# Design review: a minibinder against MSS4

Target, the guanine nucleotide exchange factor MSS4 from Protostomia: MTSELSLTHEQLVEDGRNKTKLFCERCNSTVLLPNKAVYCEVEFFLPHMKKKTDGTSDTGETIRKYWKVEDMFEFENLGFTNTVETIKYLICADCEIGPIGWHDINDKKAFYIALERVKHAD

Starting binder, 74 residues: SPSKREQLALIEKAKSLVWKAYYEESKDPALLSEISATIARMRAVYKRDGDEEFLKSIEAMARVFRRVLFKLAQ

A model of the two together, with the target as the first chain:
Amino acid sequence: MTSELSLTHEQLVEDGRNKTKLFCERCNSTVLLPNKAVYCEVEFFLPHMKKKTDGTSDTGETIRKYWKVEDMFEFENLGFTNTVETIKYLICADCEIGPIGWHDINDKKAFYIALERVKHAD
Amino acid sequence: SPSKREQLALIEKAKSLVWKAYYEESKDPALLSEISATIARMRAVYKRDGDEEFLKSIEAMARVFRRVLFKLAQ
């Protein structure tokens, strides 16, 4: 998310879906093409971002704004951590930075990408 | 149509197998071989039917499968 200007809901969402591509903030790999996710709000605690090889942070923040994708094959780039319990944390498959989102294995058609953890551009 | 039903069945099979490999991180040669064979069957069906939407599904499955193989090689 840019520090100089917050992108508005109108700039990011069209007909309830992502208007723009989503990119990894670290390596700029394309995560998702336009029109693939639905905007939604759900509060979920995400650990602070780290490389997968450095483990999962013990601290984090509750994030409310997400892109919900119903099919993991819609992503251009998606990786997972091996999180125990029902939650898999989502990461950039190319550079392994994350979590950028989360997936509950009991909710097969819900992959959530945090708006503030990806870059929005065309 | 019987062709569209076959295409959808192959897509569902491929998704299930690839999800299992990716989620379970299985190195089981039988699972990996079955994924490869399923994608090969999908490509053969595409050559027969020429369905562009089906081709897009094949390309998505192949892309994810390559990531599975790359991850397992590490």

The site combines a hydrophobic patch, formed by target Met72, Phe73 and Phe80, with loops that carry the acidic Asp71, Glu76 and Asp94. The starting binder meets it with helices 1 and 3. Every structure and binding outcome described here is a computed prediction, and none has been measured in an experiment. Each round alters the parent sequence, meaning the best design up to that point, and is compared with it.

## The polar rim

Round 1 makes the swap E25Q in the binder loop after helix 1, where Glu25 only grazes target Asn82. Predicted affinity is essentially unchanged, and the parent sequence stays as it is. Gln25 makes no lasting contact with the target, so the charge here seems to matter little in this pose.

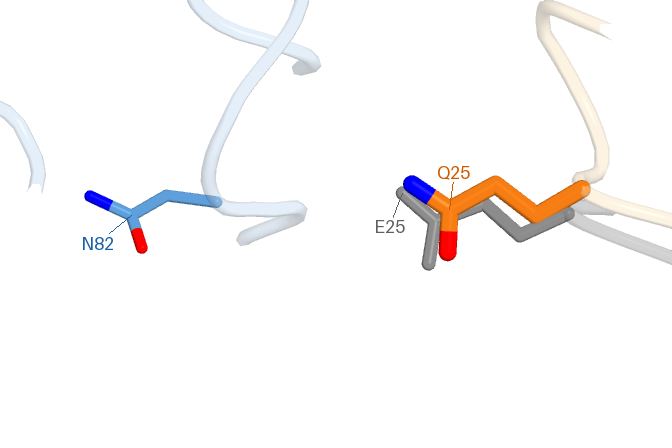
E25Q beside target Asn82, with the old side chain in gray, the new one in orange and the target residue in blue. The close-ups each come from a single predicted structure, whose polar contacts are dashed; the text follows the consensus of the predictions, so the two can differ.

Round 2 tries R63Y on helix 3. Binder Arg63 forms a salt bridge with target Glu76 and a hydrogen bond to the backbone of target Phe73. The swap is predicted to destabilize the complex and is dropped. The variant cannot be placed on the target with confidence, so its contacts are unknown. A plausible cause is that neutral tyrosine cannot replace arginine as a partner for the acid.

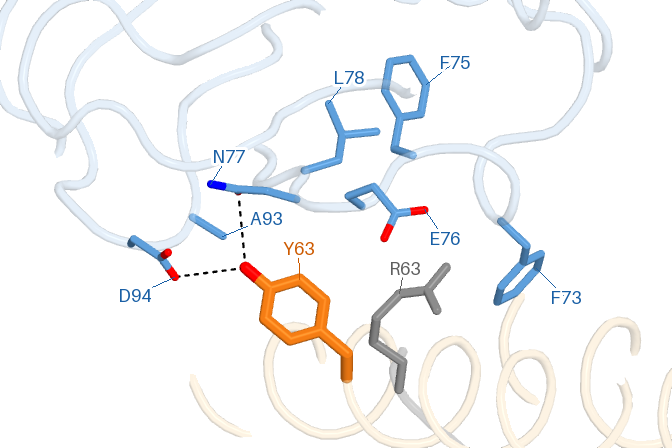
R63Y with target Phe73, Glu76 and nearby residues.

## Helix 1 and the patch around target Phe73

Round 3 combines V18A+Y22H. Binder Val18 rests against target Phe73, while binder Tyr22 lies against target Met72 and Phe80 and hydrogen-bonds to the backbone of target Leu78. The pair is inferior by the score, and neither swap is kept. No reliable pose emerges. Both swaps take nonpolar surface away from the hydrophobic patch, which may explain the loss, but their separate effects cannot be told apart.

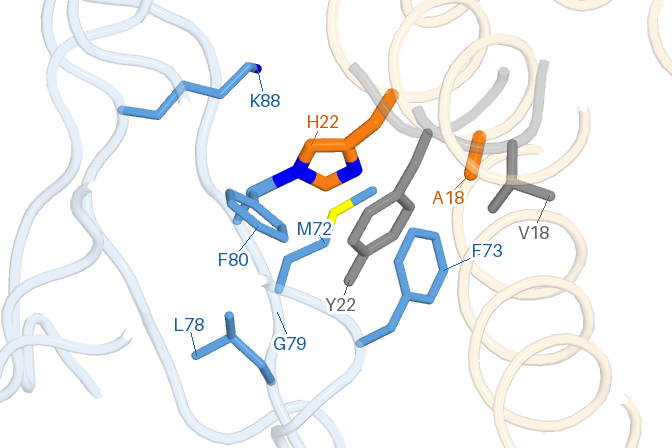
V18A+Y22H with target Met72, Phe73, Leu78 and Phe80.

In round 4, W19N replaces a binder tryptophan that contacts target Met72 and Phe111. Predicted affinity is much higher, and the variant becomes the parent sequence. Asn19 itself only brushes target Met72 and Phe73, but the binder shifts its pose. Its Tyr22 now reaches target Lys88, its Tyr23 hydrogen-bonds to target His103, and its Glu25 hydrogen-bonds to the backbone of target Thr83. The bulky indole probably prevents this seating, so a residue that makes contacts of its own can still be a net cost.

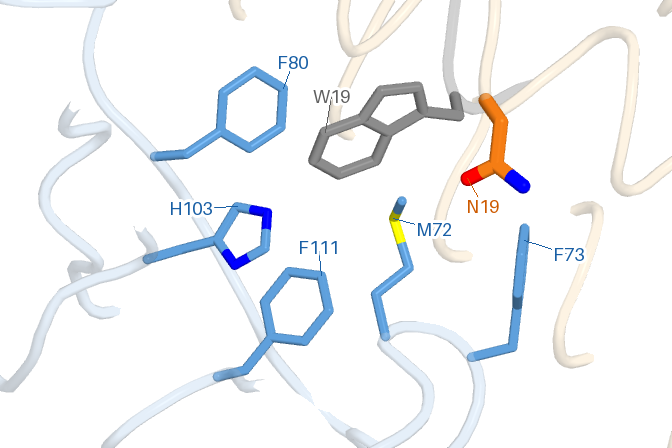
W19N with target Met72, Phe73, His103 and Phe111.

Round 5 tests K15M, at a binder lysine that pairs with target Asp71 and leans on target Phe73. Predicted affinity is lower, so the lysine stays. Met15 still touches Phe73, and binder Tyr23 gains a contact with target Met72, but the salt bridge is gone. The position appears to use both parts of lysine, the hydrocarbon stem for the ring and the charged tip for the acid.

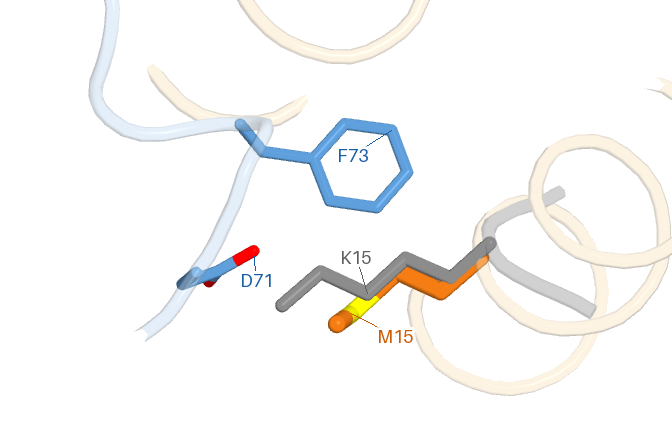
K15M with target Asp71 and Phe73.

## Helix 3, from target Glu76 to Asn82

Round 6 introduces R63N. In the current pose, binder Arg63 lies along target Glu76 and forms a salt bridge with it. The variant is inferior by the score and is set aside. Asn63 makes a hydrogen bond to the Glu76 backbone, but a short, neutral amide apparently cannot make up for the reach and charge of arginine.

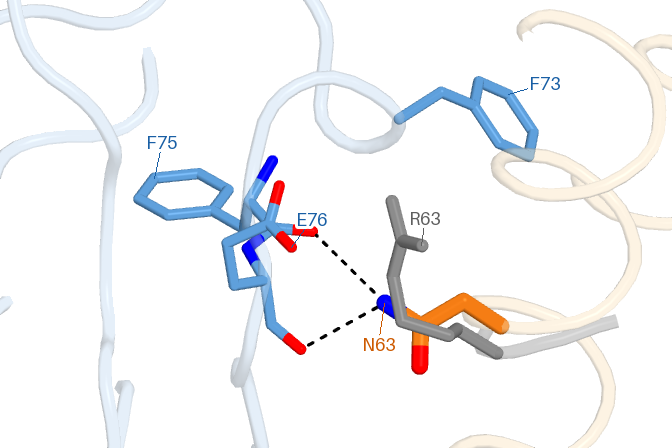
R63N with target Phe73, Phe75 and Glu76.

Round 7 moves along the helix to K71M. Binder Lys71 lies across target Phe80, Thr81 and Asn82, with a hydrogen bond to Asn82. The swap is predicted to stabilize the complex greatly and is carried forward. Met71 covers the same residues and has a backbone hydrogen bond with Asn82. Elsewhere, binder Tyr22 gains target Phe111, binder Gln74 meets target Lys52, and binder Arg67 touches target Phe80 as binder Val68 leaves it. Methionine likely suits the spot because it keeps a long, flexible chain without holding a charge beside a hydrophobic surface.

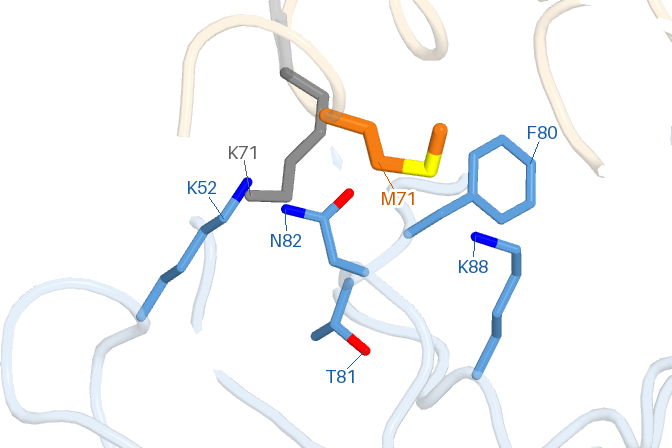
K71M with target Lys52, Phe80, Thr81 and Asn82.

## Both helices over target Phe73 and Phe80

Round 8 applies V18K to the binder valine that sits on target Phe73. Predicted affinity is far lower, and valine is retained. Lys18 contacts target Met72 and Phe73, but binder Tyr22 loses target Phe111, and binder Arg63 loses both its packing against target Glu76 and its hydrogen bond to the backbone of target Phe75. A long, charged side chain is probably costly to bury here and may unsettle both helices.

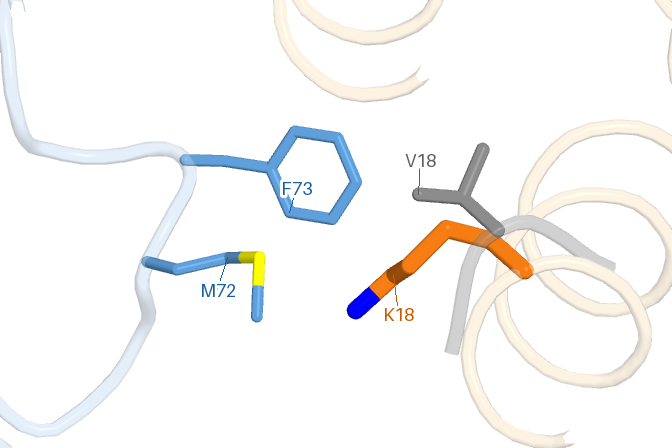
V18K with target Met72 and Phe73.

Round 9 pairs K15R+R67A. Binder Lys15 bridges to target Asp71 and touches target Phe73, while binder Arg67 contacts target Phe80 and Ala93 and forms a salt bridge with target Asp94. The combination is superior by the score, and both swaps enter the parent sequence. Arg15 keeps the lysine's contacts, whereas Ala67 retains only Phe80. The Asp94 salt bridge thus seems dispensable in this setting. The contacts do not explain the gain, and neither swap can be credited alone.

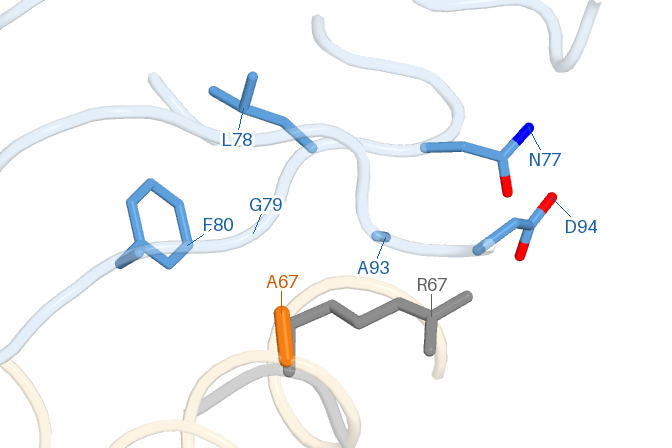
R67A with target Phe80, Ala93 and Asp94.

Round 10 tries N19L, where binder Asn19 has only glancing contact with target Met72 and Phe73. The variant is about level by the score, so asparagine remains. Leu19 settles against both residues, while binder Tyr22 loses target Phe111. Added hydrophobic contact at position 19 seems to bring no net benefit.

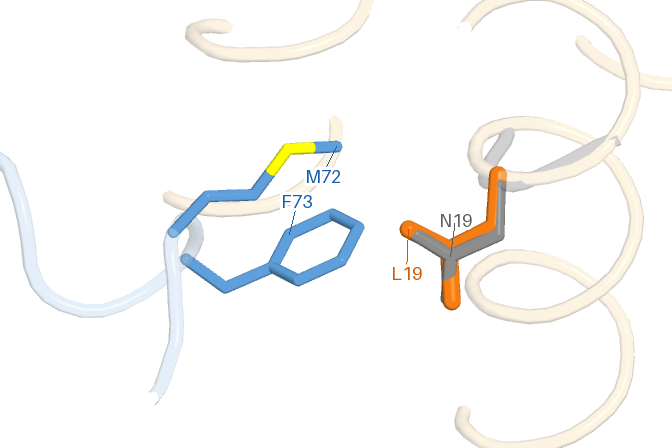
N19L with target Met72 and Phe73.

In round 11, M71L replaces the binder methionine that spans target Phe80, Thr81 and Asn82. The swap is predicted to destabilize the complex severely and is rejected. Leu71 keeps Thr81 and Asn82 but loses Phe80 and the backbone hydrogen bond, and binder Tyr22 again parts from target Phe111. Hydrophobicity alone is apparently not enough, and the shorter, branched leucine may lack the shape to reach Phe80.

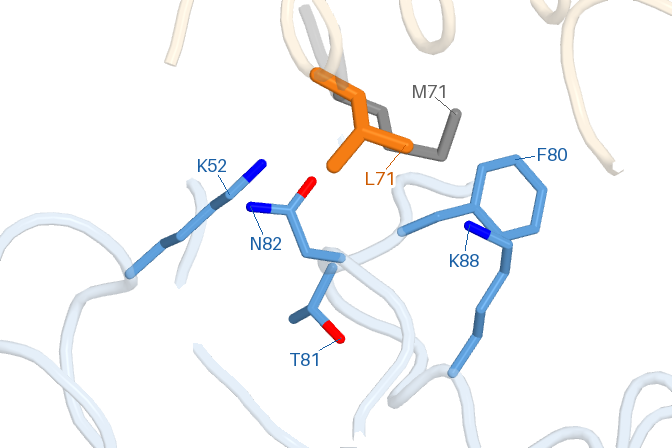
M71L with target Phe80, Thr81 and Asn82.

Round 12 makes the swap Y22F. Binder Tyr22 is surrounded by target Met72, Phe80, Lys88, His103 and Phe111. Predicted affinity holds about steady, and the parent sequence keeps tyrosine. Phe22 touches all the same residues, which suggests that the ring does the work in this pose and the hydroxyl adds little.

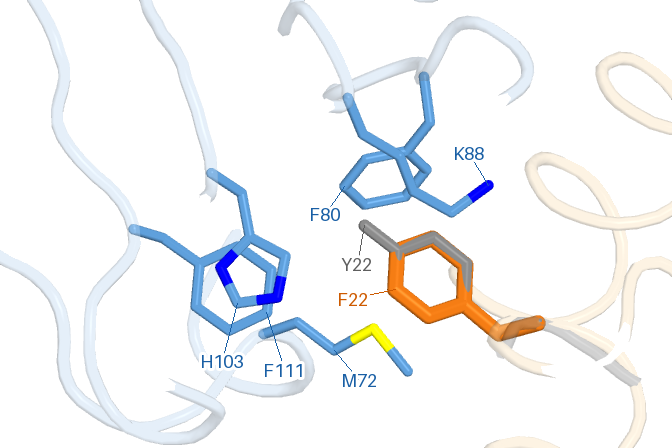
Y22F with target Met72, Phe80, Lys88, His103 and Phe111.

## The target loops at Glu76 and Thr83

Round 13 applies R63Y to the current parent sequence. Here binder Arg63 lies against target Glu76, forms a salt bridge with it, and hydrogen-bonds to the backbone of target Phe75 and Glu76. Predicted affinity is lower, as in round 2, and arginine stays. This time the variant has a usable pose, with Tyr63 against target Glu76, Asn77 and Ala93. That packing seems a poor exchange for the lost charge pair and hydrogen bonds.

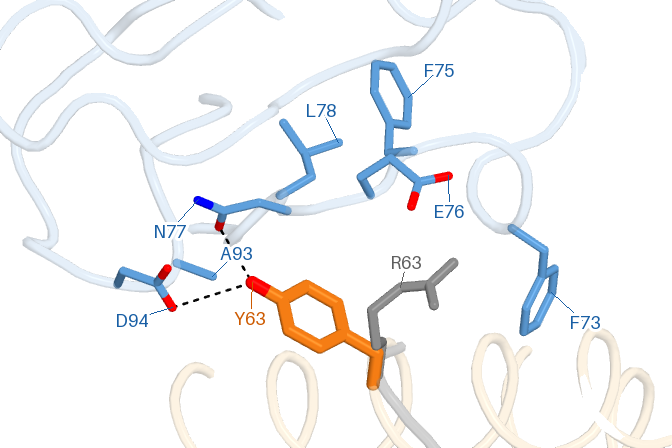
R63Y with target Phe75, Glu76, Asn77 and Ala93.

Round 14 tests E25M. Binder Glu25 now touches target Asn82, hydrogen-bonds to the backbone and side chain of target Thr83, and pairs with target Lys88. The swap is inferior by the score and is not kept. Met25 retains only Asn82, binder Met71 loses its packing and hydrogen bond with that residue, and binder Tyr22 loses target Phe111. The likely cause is that methionine cannot sustain the glutamate's polar network. The indifference to glutamine in round 1 belongs to an earlier pose, in which this network is absent.

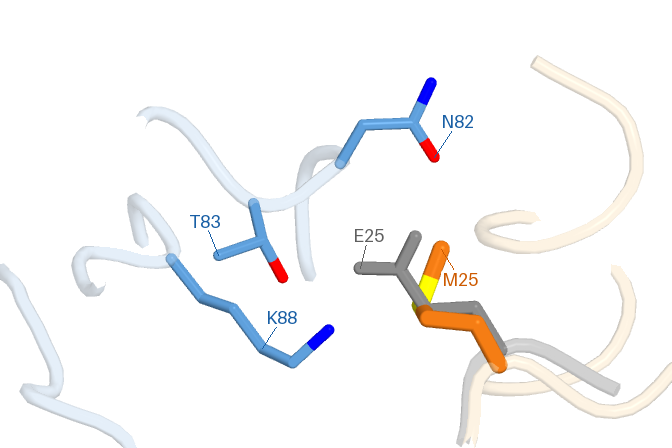
E25M with target Asn82, Thr83 and Lys88.

## Helix 1 beside target Met72

Round 15 introduces Y22R, at the binder ring enclosed by target Met72, Phe80, Lys88, His103 and Phe111. Predicted affinity falls sharply, and the parent sequence is unchanged. The variant's placement is too uncertain to assign contacts. Arginine probably fails to fill a pocket that suits a six-membered ring, and it would also bring a positive charge close to Lys88.

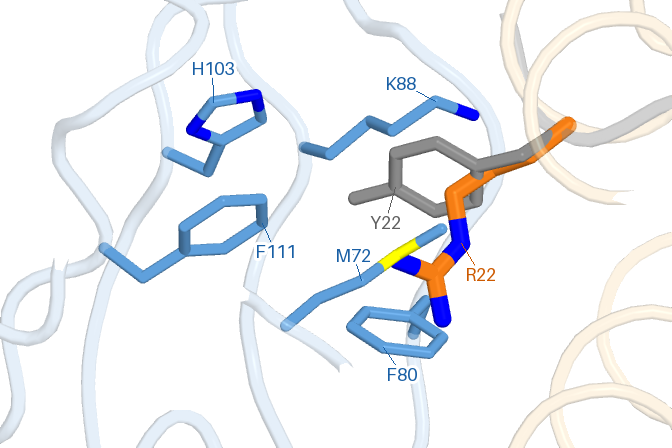
Y22R laid onto the earlier design's pose, with target Met72, Phe80, Lys88, His103 and Phe111.

Round 16 tries N19V at the binder asparagine that skims target Met72 and Phe73. The swap is predicted to leave the stability of the complex much the same, and asparagine stays. Val19 rests on Phe73. Since asparagine, leucine and valine perform alike, the gain in round 4 more likely comes from removing tryptophan than from any special property of asparagine.

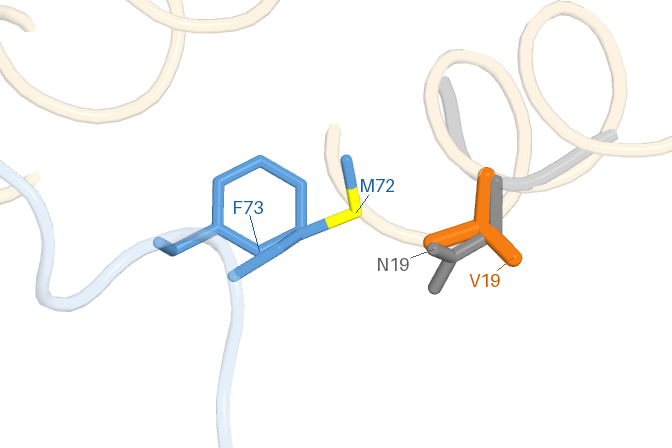
N19V with target Met72 and Phe73.

## The whole interface

The best design overall carries K15R+W19N+R67A+K71M. It is far superior to the start by the score, and its interface is predicted with confidence.

Final binder: SPSKREQLALIEKARSLVNKAYYEESKDPALLSEISATIARMRAVYKRDGDEEFLKSIEAMARVFRAVLFMLAQ

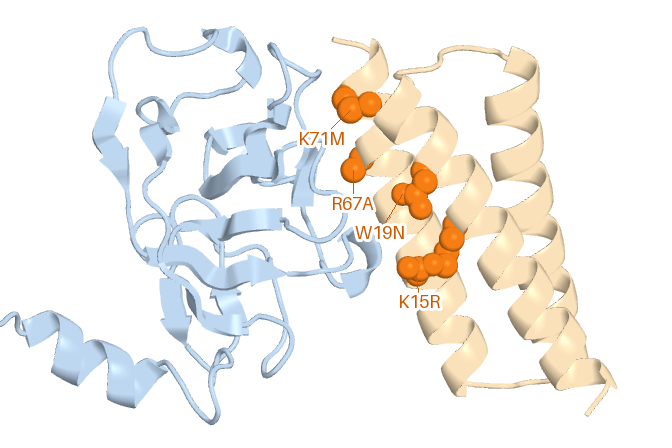
The final complex, with the target in pale blue, the binder in pale orange and the side chains that differ from the start as orange spheres.

On helix 1, the predictions favor tyrosine or phenylalanine at binder position 22, in the pocket lined by target Met72, Phe80, Lys88, His103 and Phe111. They also favor a compact hydrophobic residue such as valine at 18, against target Phe73, which binder Met61 and Val64 help cover. Position 15 does best with a long, positive side chain for target Asp71, and position 19 accepts a modest one, polar or nonpolar. Binder Tyr23 hydrogen-bonds to target His103, though no swap tests its importance.

On helix 3, the predictions favor arginine at 63 for target Glu76 and the adjoining backbone, and methionine at 71 across target Phe80, Thr81 and Asn82. Alanine suffices at 67, at least alongside binder Arg15. In the binder loop, glutamate at 25 suits target Thr83 and Lys88.

The binder choices to avoid, on predicted affinity, are tryptophan at 19, a positive charge at 18 or 22, lysine or leucine at 71, tyrosine or asparagine at 63, and methionine in place of the charged residues at 15 and 25.